The target is a bacterial BrnT family toxin.

Target sequence: MKFEYDSEKSVSNHNKHGINFHEAQSLWEDPEYIEIPAITSDEPQFLVIGKINGKHWSGVITYRGECIRIISVRRSRKEEIDLYES

Starting binder sequence: ESQLAYKIRDLGAIIDPQATGDPRDVVRDAAKSSPFAYESFVKVGERHFPNSPREYREFIALLNQ

Predicted complex (target, then binder):
């Protein structure tokens, strides 16, 4: 599985949300992760919900061929956690 | 409320937090927006209903309405 991202956005995401995009790649190591299409008018985006070290994180991604482009990552919201744990 | 109904409500809120209508419509419309979206929802159904063929079939039927 290949990942790409904007390095400046990864740094700002870490400052804002406490996780950089290298660390966020661990979402795909969670065998129970969920991928849900997000509403967009342009390039398709997906919300990925998973656990890293016991905490729920949600990442916005797009696909570039077989490469996963990470756009942003944050702590999961209640409805995202509820779906994951249901 | 059934487990299927709860999951559809949560999905609708995740897909479109501003929607005021039926979450079944939100999910169905999102699944029809692209082949990638449809395939992703099929995987969601497989994950959430591994031991409930009836709920899985109902979920897939919704996606195809």
């Amino acid at each position: 599985m290949k990942f790409e991202y904007d390095s400046e956005k990864s740094v700002s995401n870490h400052n804002k949300h406490g996780i950089n995009f290298h660390e966020a790649q661990s979402l795909w190591e969670d065998p129970e992760y969920i991928e849900i299409p997000a509403i967009t008018s342009d390039e398709p985006q997906f919300l990925v919900i998973g656990k890293i070290n016991g905490k729920h994180w949600s990442g916005v991604i797009t696909y570039r061929g077989e490469c996963i482009r990470i756009i942003s990552v944050r702590r999961s919201r209640k409805e995202e956690i509820d779906l994951y744990e249901s | 409320e059934s487990q299927l109904a709860y999951k559809i409500r949560d999905l609708g809120a995740i897909i479109d937090p501003q929607a005021t209508g039926d979450p079944r419509d939100v999910v169905r419309d999102a699944a029809k927006s692209s082949p990638f979206a449809y395939e992703s929802f099929v995987k969601v159904g497989e994950r959430h209903f591994p031991n409930s063929p009836r709920e899985y079939r109902e979920f897939i039927a919704l996606l195809n309405q």

All structures and binding changes described here are computational predictions, not experimental observations.

## Trial 1: R47W

The starting design is our first template, and R47W places a tryptophan on its helix 3. The original arginine forms a salt bridge with target E32, hydrogen-bonds to the target backbone at E32 and Y84, and rests against target I34. The mutation makes for a far worse predicted binder. The variant cannot be placed on the target with confidence, so its contacts are unknown, but a neutral, rigid indole is probably a poor substitute for a flexible, charged hydrogen-bond donor.

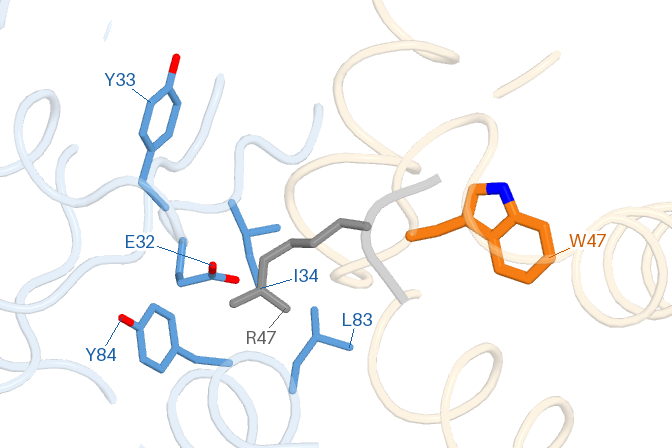
R47W laid onto the template's pose, with the old side chain in gray, the new one in orange, and target E32, Y33, I34, L83 and Y84 in blue. These views use one predicted model apiece and draw its polar contacts as dashes; the text goes by what most predictions agree on, which may be fewer bonds.

## Trial 2: A37V

A37V adds two methyl groups to a helix 3 alanine that sits against target P37. Modeling suggests that the binder loses affinity. Again no reliable pose emerges, so we can only infer that the branched valine is too wide for this close approach to the proline ring.

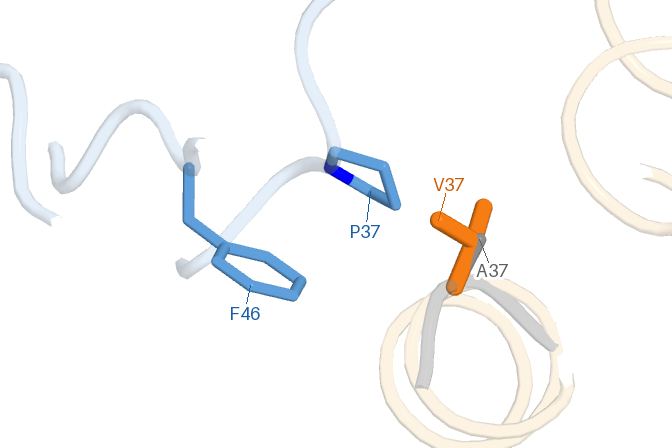
A37V laid onto the template's pose, beside target P37 and F46.

## Trial 3: F41L

One turn along helix 3, F41L replaces a phenylalanine that lies against target I36 and P37. The variant is predicted to associate far more readily than the template. L41 touches only target P37, and binder S40 gives up its packing against that proline, but binder I15 now reaches target I36. The smaller, still hydrophobic side chain may let helix 1 settle more snugly onto the target strand. This variant becomes the template.

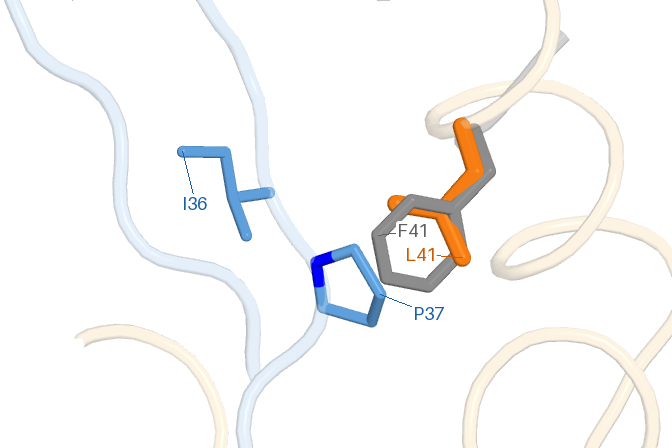
F41L with target I36 and P37.

## Trial 4: R47H

R47H shortens the binder arginine that links target E32, I34 and the Y84 backbone. The variant's computed binding underperforms the template's. H47 still touches and hydrogen-bonds to target E32, and binder H48 picks up target I34, but the salt bridge and the bond to Y84 are gone. Taken with the tryptophan result, this suggests that the position needs arginine's reach and positive charge.

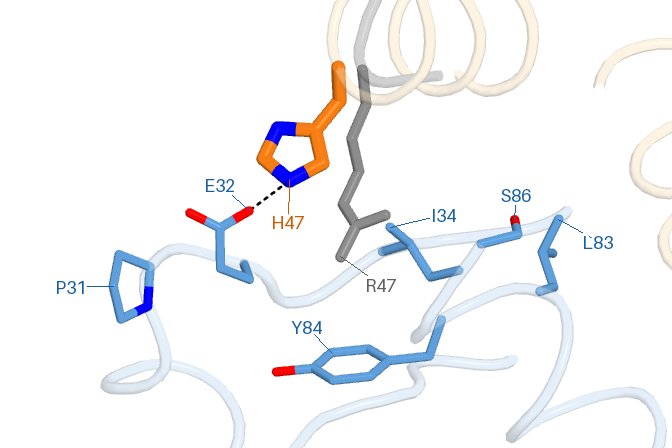
R47H among target P31, E32, I34, L83, Y84 and S86.

## Trial 5: H48N

Next door on helix 3, H48N replaces a histidine that hydrogen-bonds to the backbone of target L83 and leans on target L83 and S86. Against the target, this makes for a worse binder in the prediction. N48 bonds to S86 instead and loses hold of L83, while binder F36 gains contact with target Y63. The amide remains a hydrogen-bonding group, but apparently cannot supply the ring's combination of bonding geometry and packing surface.

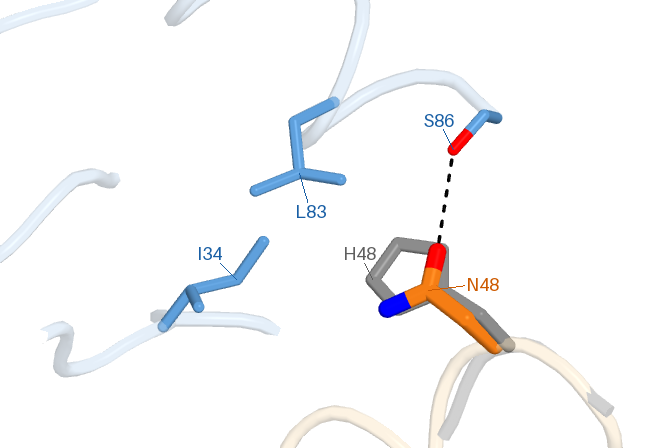
H48N with target I34, L83 and S86.

## Trial 6: H48W

H48W puts a larger ring where the binder histidine meets target L83 and S86. The modeled binder loses a great deal of affinity. There is no trustworthy pose to inspect. With both a smaller and a larger replacement faring worse, histidine seems well sized for this spot at the target's C-terminus.

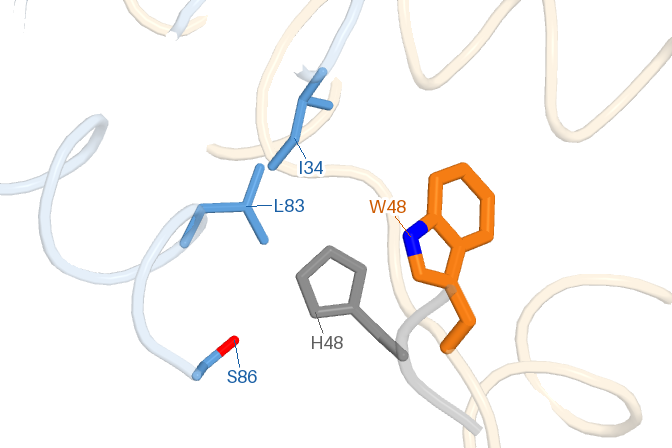
H48W laid onto the template's pose, near target I34, L83 and S86.

## Trial 7: I14K

On helix 1, I14K introduces a charge where isoleucine nestles between target I36, on a strand, and E79, E80 and L83, on a target helix. The variant is expected to associate far less readily than the template, and its position on the target is uncertain. The nearby glutamates might look inviting for lysine, but the site probably acts as a hydrophobic pocket, where stripping water from a charged group is costly.

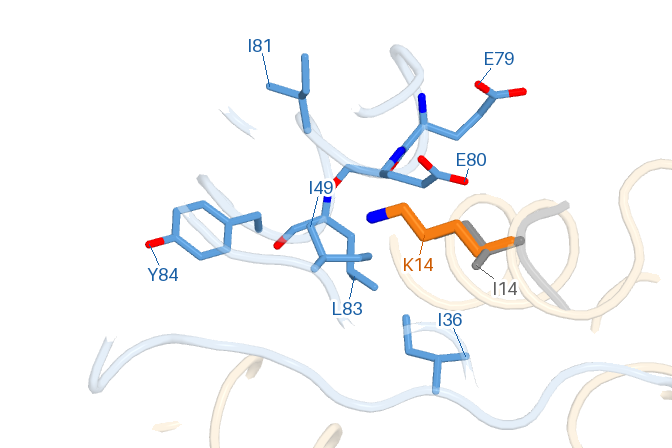
I14K laid onto the template's pose, with target residues including I36, I49, E79, E80 and L83.

## Trial 8: V44I

V44I adds one carbon to a helix 3 valine that only grazes target I34, E35 and I36. The variant's predicted binding falls short of the template's. I44 does make firm contact with target I36, so the contacts alone do not explain the loss. Perhaps the extra bulk keeps the rest of the helix from seating as well.

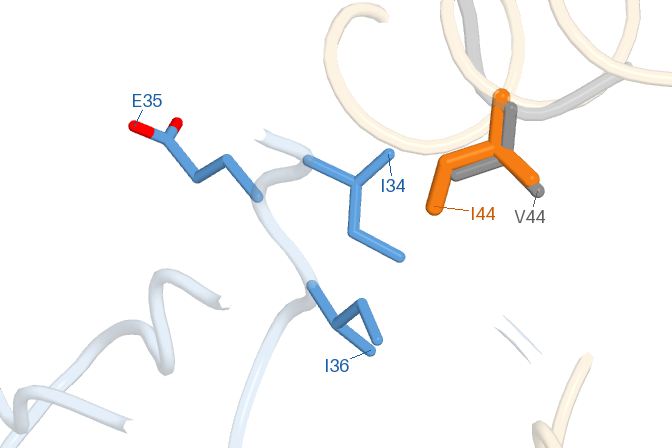
V44I facing target I34, E35 and I36.

## Trial 9: A37V

A37V returns, now on the template carrying L41, where the alanine still rests on target P37. Here it makes for a far worse predicted binder. V37 keeps the proline contact, but its surroundings shift. Binder S40 trades its hydrogen bond to target E35 for packing against P37, binder I15 loses target I36, and target I34 meets binder H48 in place of R47. The wider side chain plausibly nudges the whole binder out of its preferred seat.

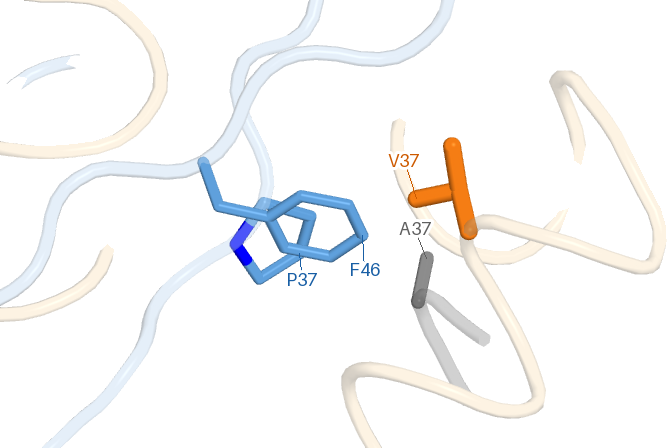
A37V with target P37 and F46.

## Trial 10: L11W

L11W enlarges a helix 1 leucine that spans target I36 and L83. Modeling suggests a loss of affinity. W11 retains only L83, and binder I14 also loses target I36. New contacts appear elsewhere, with binder A30, F36 and A37 meeting target P37, Y63 and F46, respectively. The indole likely tilts helix 1 away from I36, a cost these peripheral gains do not repay.

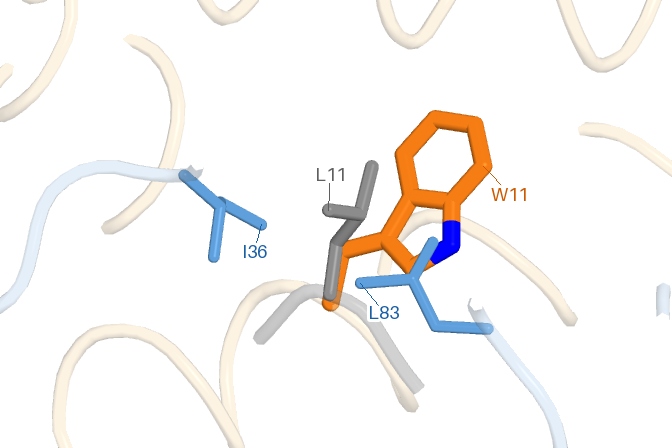
L11W with target I36 and L83.

## Trial 11: I15Y

I15Y alters a helix 1 residue that contacts target I36 and I39 and shares a backbone-to-backbone hydrogen bond with I39. The variant is computed to associate far less readily than the template.

Y15 lies against target P37 and I39 and bonds to the P37 backbone, but the I36 contact and the main-chain bond disappear. Binder K7 and D10 gain contacts near the target's C-terminus. Meanwhile, binder D16 loses target I39, binder S40 its bond to target E35, and binder R47 its salt bridge. Tyrosine appears too long to fit without displacing much of the interface.

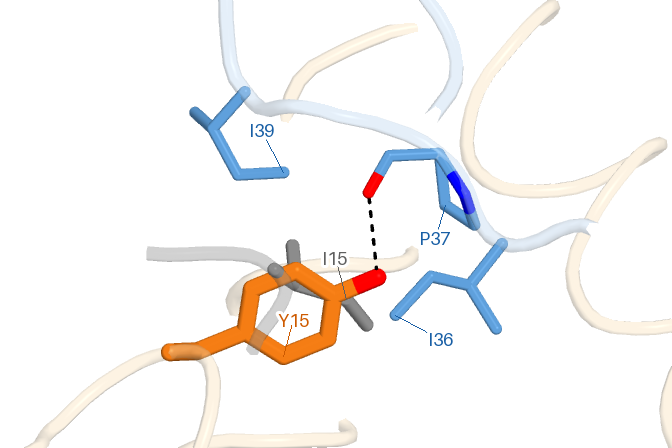
I15Y with target I36, P37 and I39.

## Trial 12: V44H

V44H sets a polar ring where the binder valine skims target I34, E35 and I36. In the prediction, the variant's binding underperforms the template's by a wide margin. H44 presses against target I36 and L83. Binder R47 gains a bond to the target Y33 backbone but loses its E32 salt bridge and Y84 bond, and binder H48 leaves target S86. As with isoleucine, added bulk seems to act as a wedge, here disturbing the neighboring polar contacts.

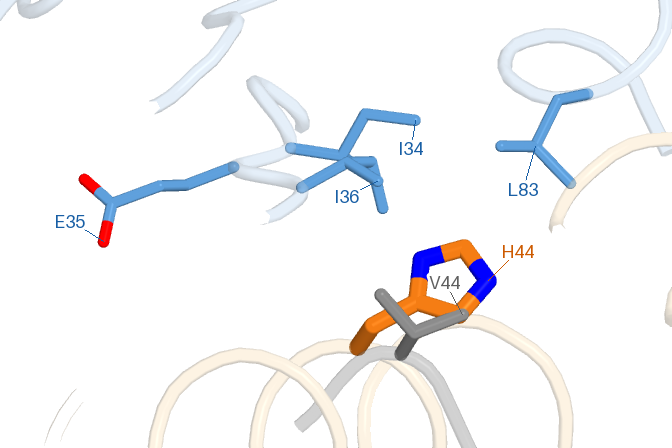
V44H with target I34, E35, I36 and L83.

## Trial 13: A13S

A13S adds a hydroxyl to a helix 1 alanine that just brushes target E79. This makes for an essentially unchanged binder in the model. S13 touches E79 just as lightly, and its hydroxyl probably stays hydrated at the rim of the interface. The template keeps its alanine.

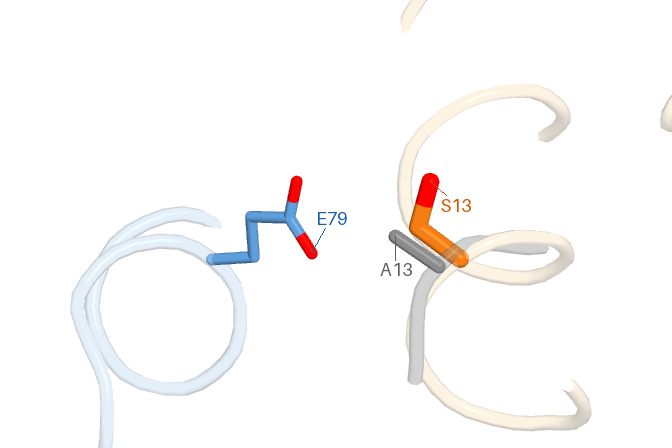
A13S beside target E79.

## Trial 14: F36M

On helix 3, F36M exchanges a phenylalanine resting on target F46 for a methionine. Modeling suggests that the binder gains affinity. M36 holds on to F46 and also reaches target Y63. Methionine is flexible and its sulfur interacts well with aromatic rings, so it may fit this pair better than a rigid phenyl group does. F36M joins F41L in the template.

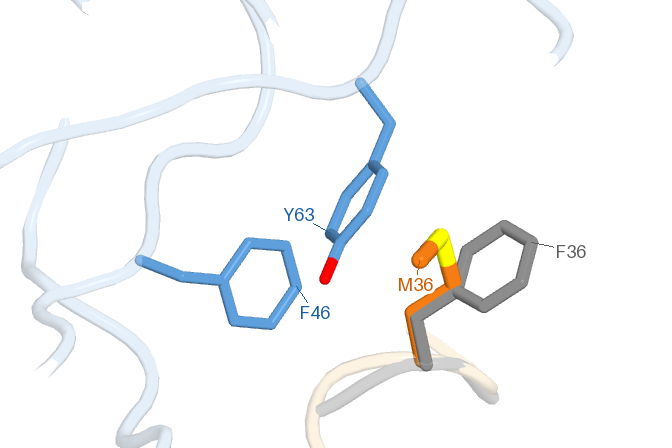
F36M with target F46 and Y63.

## Trial 15: K7I

K7I removes a charge from helix 1. The lysine hydrogen-bonds to target S86 in the starting design, but in the current template it simply lies against target L83. The variant is predicted to associate more readily than the template. I7 touches the same leucine, so no new partner accounts for the gain. Presumably isoleucine makes a better nonpolar neighbor than a mobile, charged lysine. K7I is carried forward.

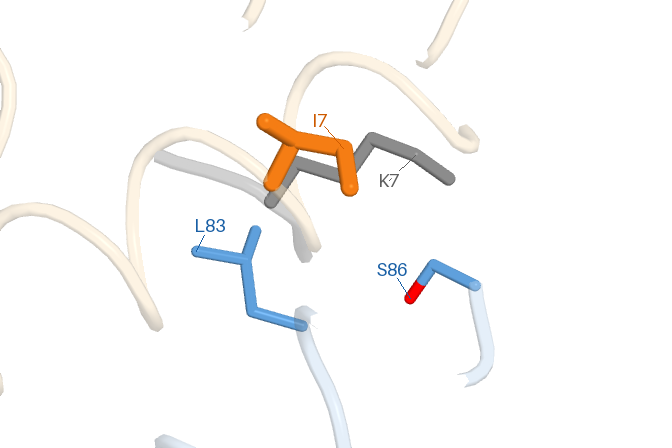
K7I with target L83 and S86.

## Trial 16: A5D

A5D puts an acid on helix 1, at an alanine with no persistent contact to the target. The variant's computed binding parallels the template's. D5 does not engage the target either, and most likely faces solvent. The mutation is not kept.

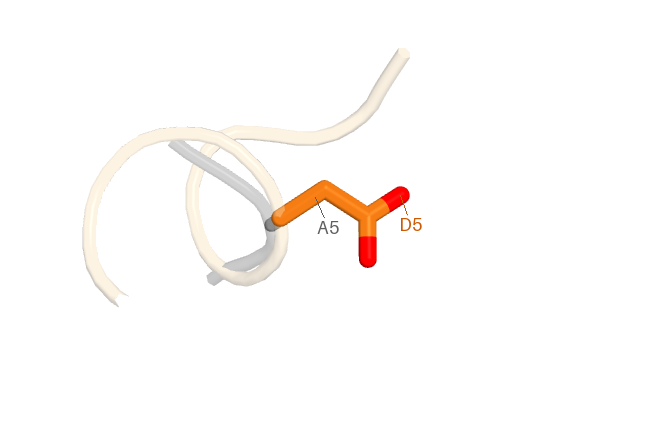
A5D, with no target residue near enough to be drawn.

## Trial 17: A30I

A30I enlarges a helix 2 alanine that lies at the edge of contact with target P37. The result is a binder of about the same predicted strength. I30 spreads over target P37, A38 and I39, while binder S40 loses its packing against target E35. The gain and loss may offset each other, or this outer patch may contribute little. The template stays as it is.

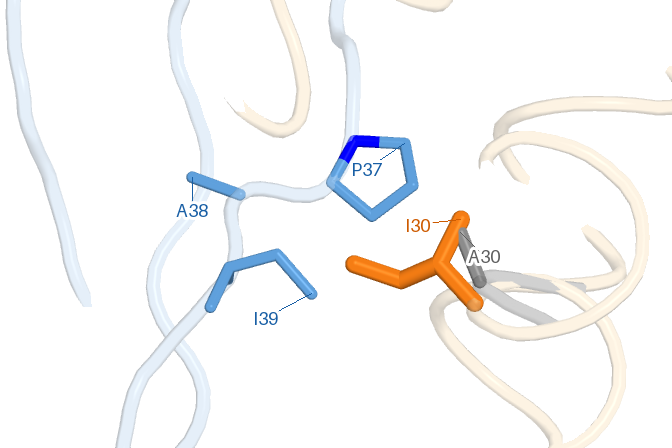
A30I with target P37, A38 and I39.

## The best design and what the target favors

The best design in the series carries K7I, F36M and F41L, and is predicted to bind far better than the start, with a confidently modeled interface.

Final binder sequence: ESQLAYIIRDLGAIIDPQATGDPRDVVRDAAKSSPMAYESLVKVGERHFPNSPREYREFIALLNQ

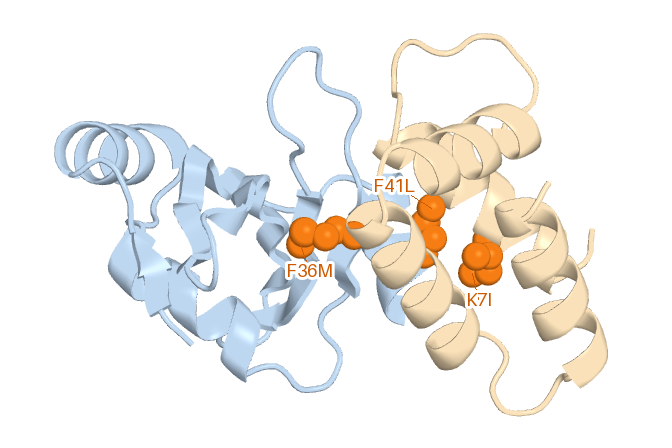
The whole final complex, with the target in pale blue, the binder in pale orange, and the K7I, F36M and F41L side chains as orange spheres.

The predictions favor a binder that covers target I36, P37, I39 and L83 with medium-sized aliphatic side chains. Binder I7, L11, I14 and I15 supply these from helix 1, and L41 from helix 3. Aromatic residues fare worse at binder positions 11, 15 and 41, as does lysine at 7 and especially at 14. Against target F46 and Y63, a flexible methionine at binder position 36 is preferred to phenylalanine.

Beside this hydrophobic patch, the favored polar residues are binder R47, long and positive enough to link target E32 with the Y84 backbone, and binder H48, whose compact ring both packs against and hydrogen-bonds to target L83. Every replacement tried at either position weakens predicted binding. Binder S40 adds a hydrogen bond to target E35, though no trial tests it directly.

Binder A37 and V44 are best kept small, since even modest enlargement lowers predicted affinity, whereas the mutations tried at the peripheral positions 5, 13 and 30 make little difference. Above all, the predictions argue against adding bulk that wins a local contact but disturbs the packing around target I36 or the salt bridge to target E32.